Target: a MoaD/ThiS family protein from Chloroflexota, here paired with an antibody Fv as the binder.

Target sequence, numbered from its first residue: MQVNFYADLRPLAGGKTVDLNVSAPVTARQALASITRTRPALAEKIWTASGELYDHIHVFINGRQSVFLPQGMETPVQAEDTLDVFPPVGGGSER

Starting binder, heavy chain (HC) then light chain (LC), each numbered sequentially along its own chain: VH: EVQLQQSGPELVKPGASVKMSCKASGYDFDYSTMHWNKQSHGKSLEWIGYIFPVSGKTGYNHKFKGKATLTVDKSSSTAYMDVRTLTSEDSAVYYCGRSWNGNTEYWGQGTTLTVSS VL: DVLMTQTPLSLPVSLGDQASISCRSSQTLLSKNGINGLEWYLQKPGQSPKLLIYKASNRFSGVPDRFSGSGSGTDFTLKISRVEAEDLGVYYCFQLLYLPYTFGGGTKLEIK

Here is the predicted structure of the unmutated complex.
Amino acid sequence: MQVNFYADLRPLAGGKTVDLNVSAPVTARQALASITRTRPALAEKIWTASGELYDHIHVFINGRQSVFLPQGMETPVQAEDTLDVFPPVGGGSER
Amino acid sequence: EVQLQQSGPELVKPGASVKMSCKASGYDFDYSTMHWNKQSHGKSLEWIGYIFPVSGKTGYNHKFKGKATLTVDKSSSTAYMDVRTLTSEDSAVYYCGRSWNGNTEYWGQGTTLTVSS
Amino acid sequence: DVLMTQTPLSLPVSLGDQASISCRSSQTLLSKNGINGLEWYLQKPGQSPKLLIYKASNRFSGVPDRFSGSGSGTDFTLKISRVEAEDLGVYYCFQLLYLPYTFGGGTKLEIK
């Protein structure tokens, strides 16, 4: 599966796209955690000290924002799926 | 100033196809999901589908799968919808809508499609 | 598909009245994250729909505080504390948790 990183996350990920081999059922959280495990600077931007995803990090699963999925970050992902991970950016107009 | 400018009205015959456009400005087109909705005269809205421009990932209402096709041109910040094999049931106003944080905050002005023999 | 049932279909009011519109979903709209995937839109005649409420209870920027959304799970309510002429039109609830996303049938707010 492909996991894409944007803006200032991209250098911390080592490029735009990280390919992850998915051979067993994993959640979007587990997939992202697997990638960040070997990338400590990226992990620091994505996860709180308690291991929770920062609220300002937006994760899209096949183009749908994770907070508007029934299972959120616990959504199962497969080899054909794509994650897109965005840092805190002024997406569109800011209020 | 987010703006979504849709293509003009279409009058077409049954069996034809139409490609309508939604040109976006005032935001980062690549990172906002675009939705399309149909409204038949005097009726409620029906959700057609979405496209996420940066990845090209789409999701369709099963009622429109095979009927509607969503594409984007990131270089021109334009979303497109192709509607094929037109019937009178396809006569409606079609809206594009930009979504950030899950909600459709901005809508285009609508494209009126009239399918008439 | 998630069925969205709005009541009433038509709501005649006098200006200054309180108005209350109900929306019921055939499935819970409360995600595992505690987010209700429910929105309210107003469509005035000849216009595009406009977002009023997102996540069931959050007013969108520029929406007057006389509009309030409440409810969770399957039962949701939009209230207008004092109806003004600019509030007339058709109100739609919309769910964005399960594909396909679905709208309610609409509630027409009109002067009696």

All structures and binding outcomes here are computed by a model; none has been measured.

Variant HC Asp28Thr on the binder; predicted affinity increased relative to the baseline. Asp28, in CDR-H1, has no steady contact with the target, and Thr28 does little more than graze target Gly91. The clearer change is next door, where the side chain of HC Ser32 gains an H-bond to the backbone of target Gly91. Shedding a charge that has no partner may help, though the contacts make only a modest case. HC Thr28 joins the baseline.

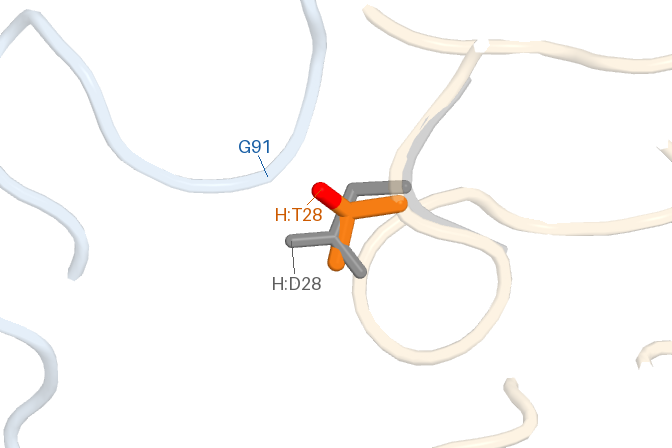
HC Asp28Thr beside target Gly91, with the old side chain in gray, the new one in orange and the target residue in blue. In every panel, a dashed line is a polar contact in that particular model; some don't hold up in repeat predictions, and the text doesn't count them.

If the binder takes on HC Tyr31Ile + HC Gly102Val, its engagement with the target will likely be impaired. In the baseline, Tyr31 (CDR-H1) packs against target Tyr6 and Phe86; Ile31 keeps only Phe86. Gly102 (CDR-H3) gives up its backbone H-bond to target Gln65, and Val102 lies against target Phe68 instead. HC Trp100 also loses its packing on target His58 and Gly91, and the Ser32 H-bond goes. Ile lacks the aromatic ring of Tyr, a plausible part of the loss, but the two mutations are not separated. The baseline stays.

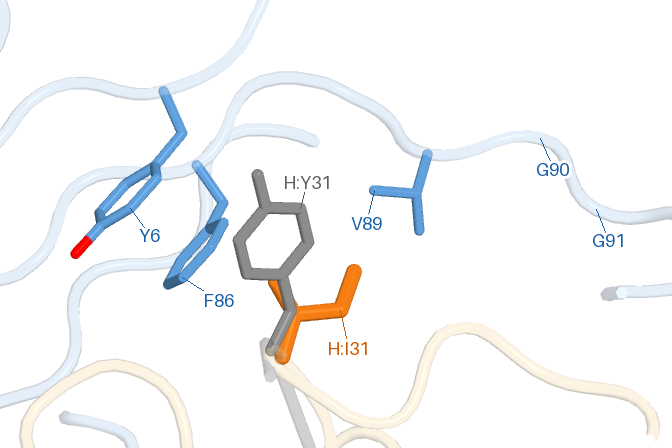
HC Tyr31Ile, shown with target residues Tyr6, Phe86, Val89, Gly90 and Gly91.

HC Ser55Lys is likely a setback. Ser55 sits in CDR-H2 and only brushes target Asp84. Lys55 reaches toward target Gln2 and Asn4 without settling on either. Around it, three side-chain H-bonds to target backbone disappear: HC Ser32 to Gly91, HC Thr33 to Gly63 and HC Lys57 to Glu80. HC Tyr31 picks up packing on target Val89, which does not make up the difference. The likely reading is that a long, charged side chain with no firm partner costs more than it brings. The baseline is unchanged.

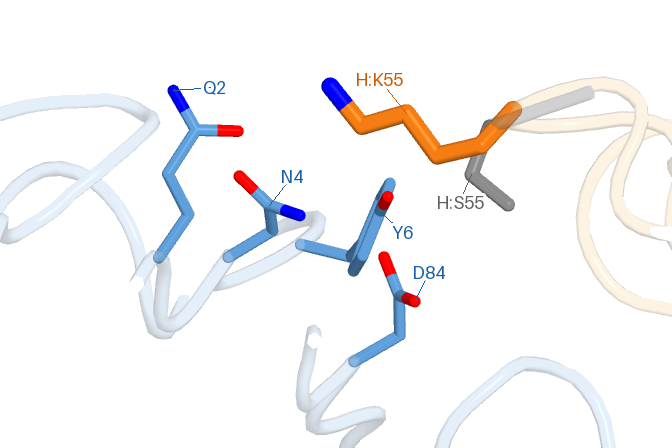
HC Ser55Lys, shown with target residues Gln2, Asn4, Tyr6 and Asp84.

Per the model, binding after HC Lys57Arg + HC Trp100Leu, relative to the baseline, moves downward. Arg57 (CDR-H2) looks well placed: it keeps Lys57's packing on target Asn62 and its H-bond to the backbone of Glu80, and adds H-bonds to Asn62 and Thr82. Trp100 (CDR-H3) packs on target His58, Phe60, Phe86, Gly91 and Gly92, whereas Leu100 packs only on Glu94. HC Asn101 gains an H-bond to target His58, and the Ser32 H-bond is lost. The smaller Leu gives up much surface, but this pair cannot show that it causes the drop. The baseline stays.

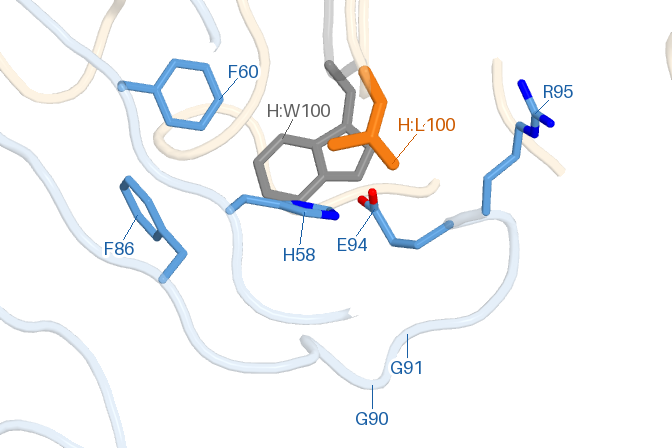
HC Trp100Leu, shown with target residues His58, Phe60, Phe86, Gly90, Gly91, Glu94 and Arg95.

With HC Tyr31Arg + HC Phe52Tyr, the binder is predicted to hold the target less firmly. Arg31 packs on target Phe86 and Val89 and H-bonds to the backbone of Pro87, but leaves Tyr6. Phe52 (CDR-H2) packs on target Phe60, Gly63, Asp84 and Phe86; Tyr52 keeps the first three, adds an H-bond to Asp84 and loses Phe86. HC Val54 also comes away from target Tyr6, HC Trp100 from Gly91, and the Ser32 H-bond breaks. The new polar contacts probably do not repay the lost packing. The baseline holds.

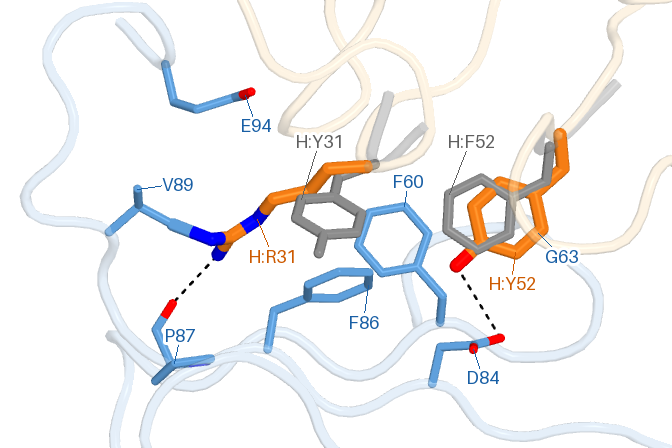
HC Phe52Tyr and HC Tyr31Arg, shown with target residues Phe60, Gly63, Asp84, Phe86, Pro87, Val89 and Glu94.

Variant HC Thr33Leu + LC Ser31Gln on the binder; predicted affinity greatly decreased relative to the baseline. The side chain of HC Thr33 (CDR-H1) H-bonds to the backbone of target Gly63, and LC Ser31 (CDR-L1) packs on target Pro70. The model gives no trustworthy placement for the variant, so its new contacts cannot be read. Leu's side chain cannot form an H-bond, which may matter at position 33, but the share of each mutation stays unknown. The baseline is kept.

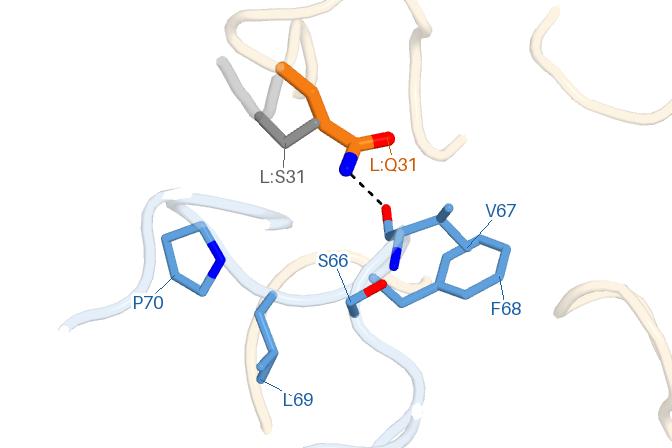
LC Ser31Gln, shown with target residues Ser66, Val67, Phe68, Leu69 and Pro70.

If the binder takes on HC Phe52Gln + HC Val54Tyr, its engagement with the target will likely be badly impaired. Phe52 is the residue that spans target Phe60, Gly63, Asp84 and Phe86, and Val54, also in CDR-H2, packs on target Tyr6. Here too the variant's binding mode is unresolved, leaving no contacts to compare. Putting polar Gln where an aromatic ring meets two target Phe residues is a plausible reason, though the bulkier Tyr54 arrives at the same time. The baseline stays.

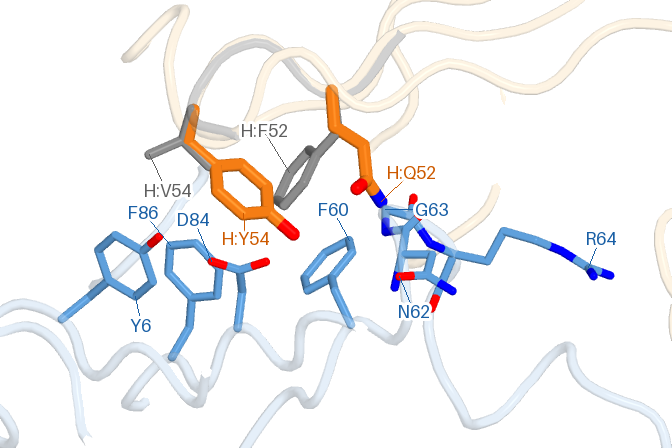
HC Phe52Gln and HC Val54Tyr, laid onto the earlier design's pose, with target residues Tyr6, Phe60, Asn62, Gly63, Arg64, Asp84 and Phe86.

HC Phe52Thr + LC Ile35Met is likely a severe setback. Thr52 H-bonds to the backbone of target Gly63 but loses the packing of Phe52 on Phe60, Gly63, Asp84 and Phe86. LC Met35 (CDR-L1) keeps Ile35's contact with target Phe68 and adds Val67. Three side-chain H-bonds to target backbone also vanish, from HC Ser32, Thr33 and Tyr50, while HC Tyr31 gains packing on Val89. Thr is small and has no ring to replace Phe, so it is the likelier cause, though the pair leaves this unproven. The baseline is unchanged.

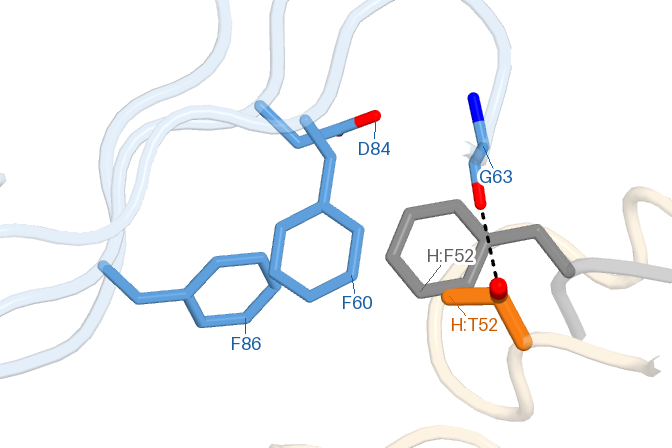
HC Phe52Thr, shown with target residues Phe60, Gly63, Asp84 and Phe86.

Per the model, binding after HC Thr28Gln + HC Tyr50Gln, relative to the baseline, moves downward. Gln28 merely skims target Ser93, much as Thr28 does Gly91. Tyr50 (CDR-H2) H-bonds to the backbone of target Asn62 and packs on Gly63 and Arg64; Gln50 loses the H-bond and touches the other two only lightly. HC Lys57 trades its H-bond to the Glu80 backbone for one to Asn62, HC Asn101 gains one to His58, and the Ser32 H-bond is lost. The loss of Tyr's broad ring is a reasonable suspect. The baseline stays.

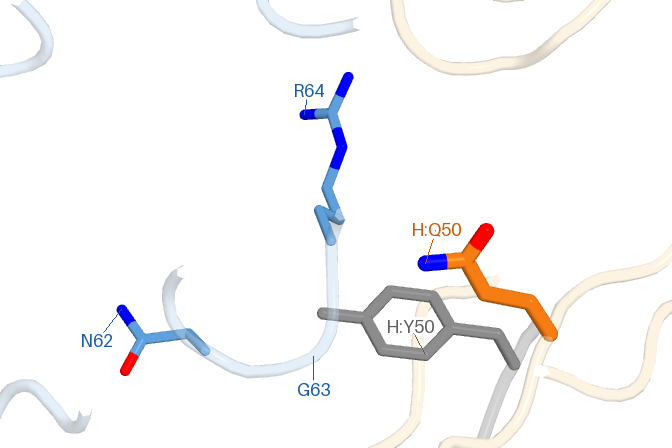
HC Tyr50Gln, shown with target residues Asn62, Gly63 and Arg64.

With HC Asn101Phe, the binder is predicted to hold the target about as firmly as before. Asn101 (CDR-H3) H-bonds to target Gln65. Phe101 exchanges that for packing on target His58, Phe60, Gln65, Phe86 and Val89. Meanwhile HC Trp100 comes off His58 and Phe60, and the Ser32 H-bond disappears. One aromatic side chain seems to take over surface that its neighbour gives up, which would fit a level result. The mutation is not carried forward.

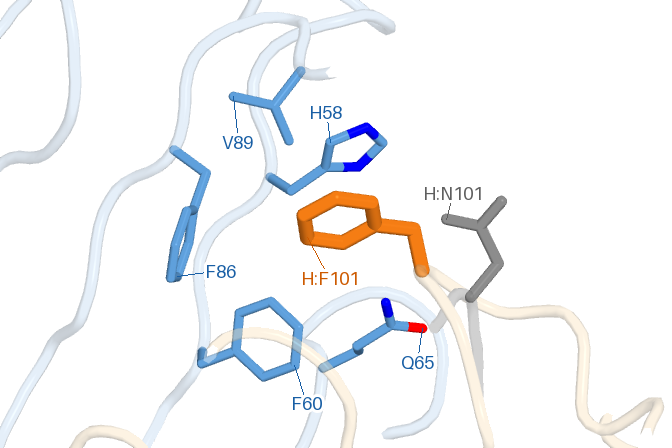
HC Asn101Phe, shown with target residues His58, Phe60, Gln65, Phe86 and Val89.

Variant HC Phe52Pro on the binder; predicted affinity decreased relative to the baseline. This time position 52 changes alone. Pro52 lightly touches target Gly63 and loses the packing on Phe60, Asp84 and Phe86. The H-bonds from HC Ser32 and Thr33 go as well, and HC Trp100 leaves Phe60. HC Tyr31 finds target Ala7, with packing and an H-bond to its backbone, and HC Asn101 H-bonds to His58, yet the balance is still negative. The missing aromatic surface is the likely reason. The baseline remains.

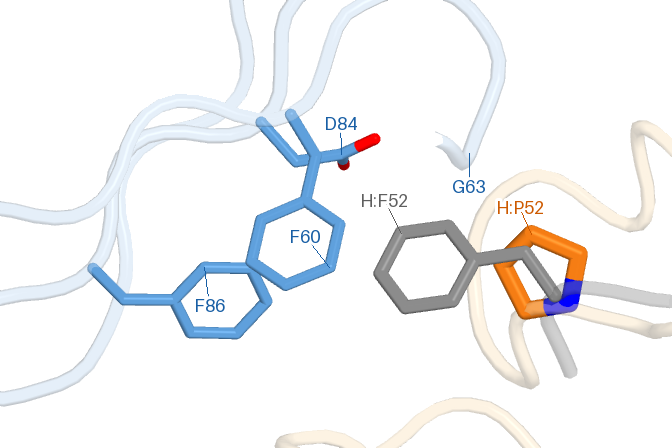
HC Phe52Pro, shown with target residues Phe60, Gly63, Asp84 and Phe86.

If the binder takes on HC Trp100Leu + LC Ser31Asn, its engagement with the target will likely be preserved. Leu100 has no steady contact, so Trp100's packing is gone. On the other chain, the side chain of LC Asn31 H-bonds to the backbone of target Val67 and Leu69 while still packing on Pro70, and LC Asn33 gains an H-bond to the Val67 backbone. LC Leu96 and Leu97 come off Phe68, and the HC Ser32 H-bond is lost. Gains on the light chain may offset losses on the heavy. Neither mutation is carried forward.

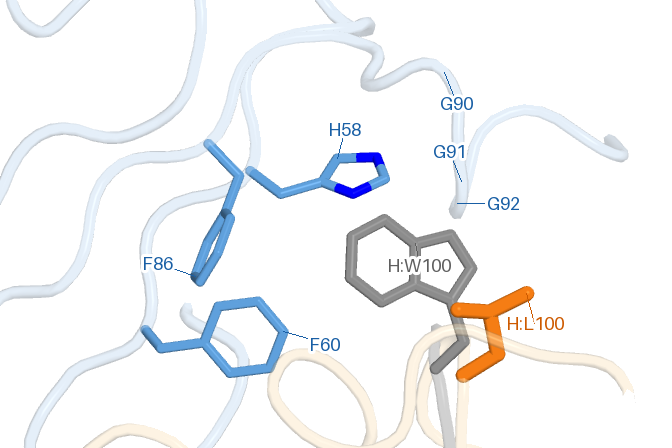
HC Trp100Leu, shown with target residues His58, Phe60, Phe86, Gly90, Gly91 and Gly92.

HC Gly56Asp + HC Asn101Phe is likely an improvement. Phe101 replaces Asn101's H-bond to target Gln65 with packing on His58, Phe60, Gln65 and Val89. Position 56, in CDR-H2, has no steady contact either before or after. HC Tyr106 gains packing on target Ser93, while HC Trp100 leaves His58 and Phe60 and the Ser32 H-bond goes. Phe101 alone is predicted to be neutral, so Asp56 or the combination may make the difference, but the contacts do not show how. Both mutations enter the baseline.

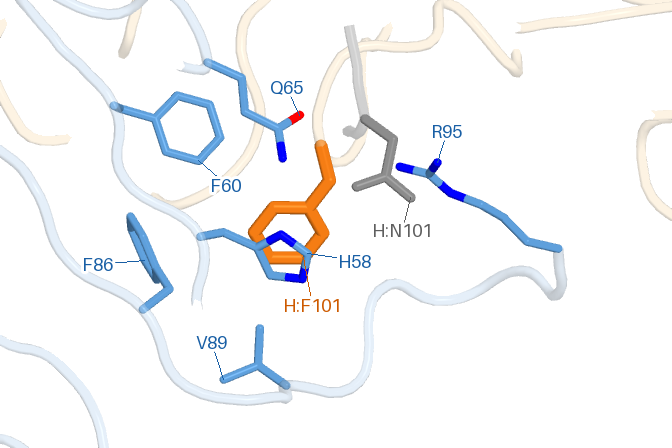
HC Asn101Phe, shown with target residues His58, Phe60, Gln65, Phe86, Val89 and Arg95.

Per the model, binding after LC Lys32Pro + LC Leu99Asp, relative to the baseline, moves downward. Lys32 (CDR-L1) shares a backbone-to-backbone H-bond with target Pro70 and packs on Gln71. Pro32 packs on both but loses the H-bond. Leu99 (CDR-L3) packs on target Arg64, which Asp99 hardly reaches despite its opposite charge. LC Ser31 also leaves Pro70 and HC Tyr106 leaves Ser93, while LC Ile35 adds Val67. The broken backbone H-bond is a plausible cost, but the two mutations are not separated. The baseline stays.

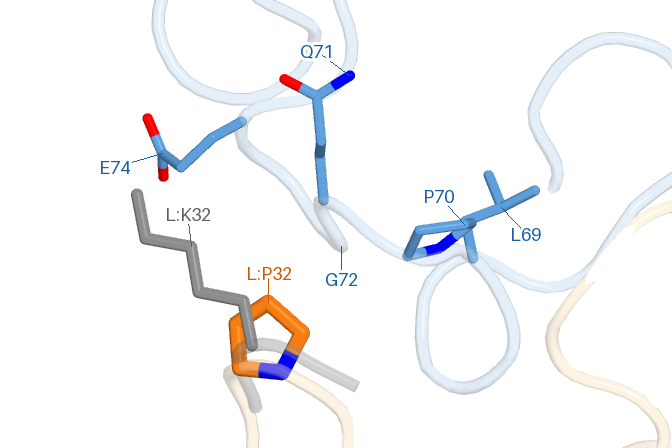
LC Lys32Pro, shown with target residues Leu69, Pro70, Gln71, Gly72 and Glu74.

With HC Tyr31Val + LC Ser31Ile, the binder is predicted to hold the target far less firmly. Val31 on the heavy chain keeps target Phe86 but loses Tyr6. Ile31 on the light chain shifts from target Pro70 to Phe68, and beside it LC Lys32 loses both its backbone H-bond to Pro70 and its packing on Gln71. Each chain gives something up, with greasy side chains replacing ones that can H-bond, and the contacts cannot say which loss weighs more. The baseline is unchanged.

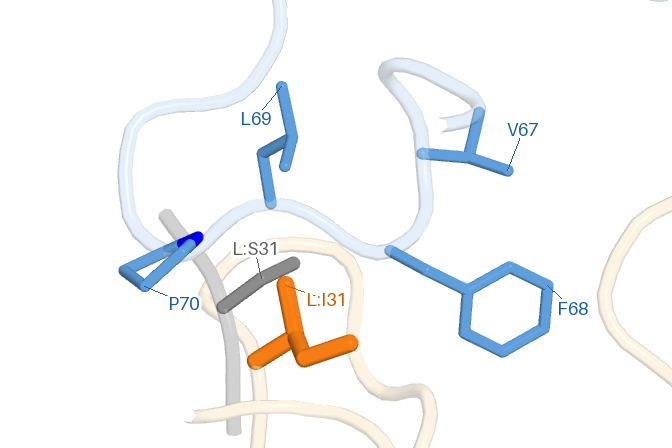
LC Ser31Ile, shown with target residues Val67, Phe68, Leu69 and Pro70.

Variant LC Ser31Asn + LC Lys32Ile on the binder; predicted affinity increased relative to the baseline. Asn31's side chain H-bonds to the backbone of target Val67 and Leu69 and packs on Leu69 and Pro70. Ile32 keeps Lys32's backbone H-bond to Pro70 and its packing on Gln71, and adds packing on Pro70. LC Asn33 gains an H-bond to the Val67 backbone. Against this, HC Gly102 loses its backbone H-bond to Gln65, HC Tyr106 leaves Ser93 and LC Leu96 leaves Phe68. The polar and greasy gains probably work together. Both mutations enter the baseline.

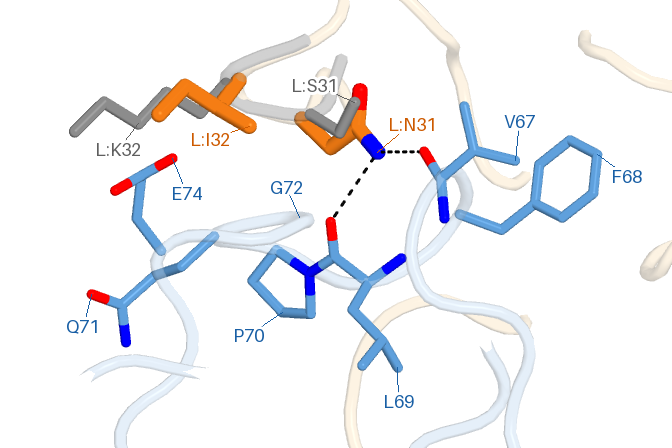
LC Ser31Asn and LC Lys32Ile, shown with target residues Val67, Phe68, Leu69, Pro70, Gln71, Gly72 and Glu74.

If the binder takes on HC Glu105Gly + LC Tyr98His, its engagement with the target will likely be preserved. HC position 105, in CDR-H3, has no steady contact with either residue. LC Tyr98 (CDR-L3) packs on target Pro70, and His98 only skims it. That contact appears to contribute little here, unless the Gly hides a small cost. The baseline stays.

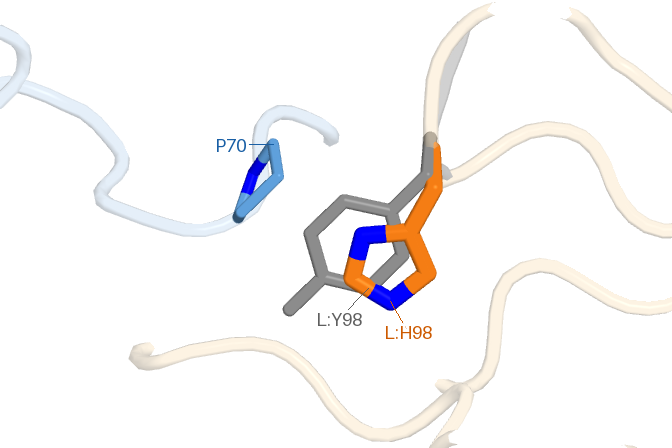
LC Tyr98His, shown with target residue Pro70.

HC Trp100Leu is likely a wash. In the present baseline Trp100 just grazes target Gly92, and Leu100 has no steady contact at all. With so little contact to lose, a level result is unsurprising. The mutation is not carried forward.

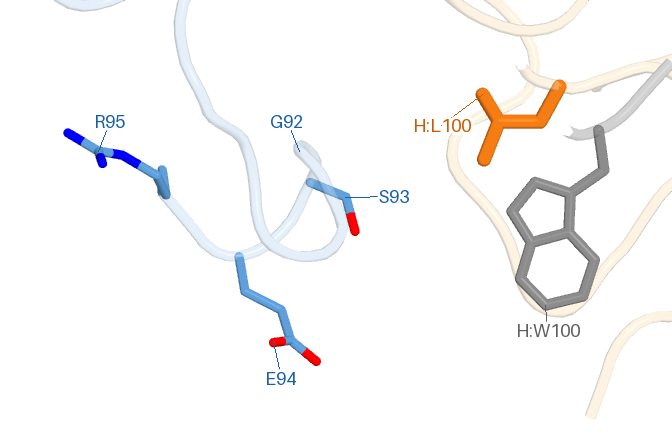
HC Trp100Leu, shown with target residues Gly92, Ser93, Glu94 and Arg95.

The best design overall is the baseline set by LC Ser31Asn + LC Lys32Ile, which also carries HC Asp28Thr, HC Gly56Asp and HC Asn101Phe. It is predicted to bind far better than the starting binder.

Final binder, heavy chain then light chain: VH: EVQLQQSGPELVKPGASVKMSCKASGYTFDYSTMHWNKQSHGKSLEWIGYIFPVSDKTGYNHKFKGKATLTVDKSSSTAYMDVRTLTSEDSAVYYCGRSWFGNTEYWGQGTTLTVSS VL: DVLMTQTPLSLPVSLGDQASISCRSSQTLLNINGINGLEWYLQKPGQSPKLLIYKASNRFSGVPDRFSGSGSGTDFTLKISRVEAEDLGVYYCFQLLYLPYTFGGGTKLEIK

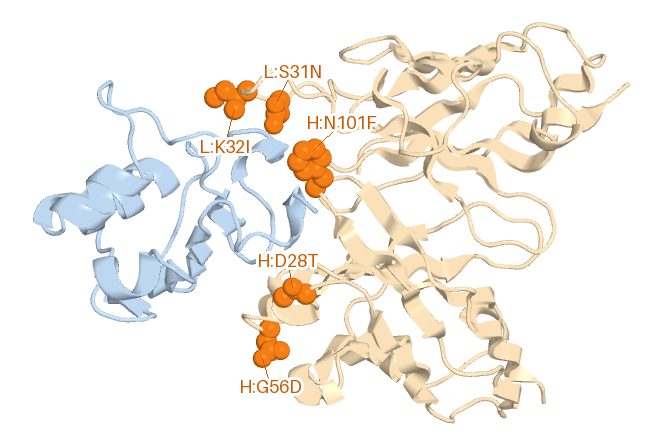
The whole final complex, with the target in pale blue, the binder in pale orange and the side chains that differ from the start as orange spheres.

The predictions favor a binder that lays aromatic side chains on this target's strands and reaches its loop backbone with H-bonds. HC Phe52 is the clearest case, packed against target Phe60, Gly63, Asp84 and Phe86: Tyr, Gln, Thr and Pro all do worse there, Pro on its own. HC Tyr31, over target Tyr6 and Phe86, also looks worth keeping, since Ile, Arg and Val all appear in weaker variants, though always with a second mutation. HC Thr33 and Tyr50 offer side-chain H-bonds to the backbone of Gly63 and Asn62, and the variants that replace them fare worse, again in pairs.

On the light chain, the target's Val67 to Gln71 stretch appears to suit a polar, H-bonding Asn at position 31 and a greasy Ile at 32 that keeps its backbone H-bond to Pro70, though the two arrive together. Gln or Ile at 31 and Pro at 32 occur only in losing pairs. HC position 100 tolerates Leu in the final design, and HC Phe101 makes no steady contact there, so its benefit remains unclear. The things to avoid are a long charged side chain at HC 55, small or polar replacements at HC 52, and changes that cost the H-bonds from HC Thr33 and Tyr50 to the loop backbone.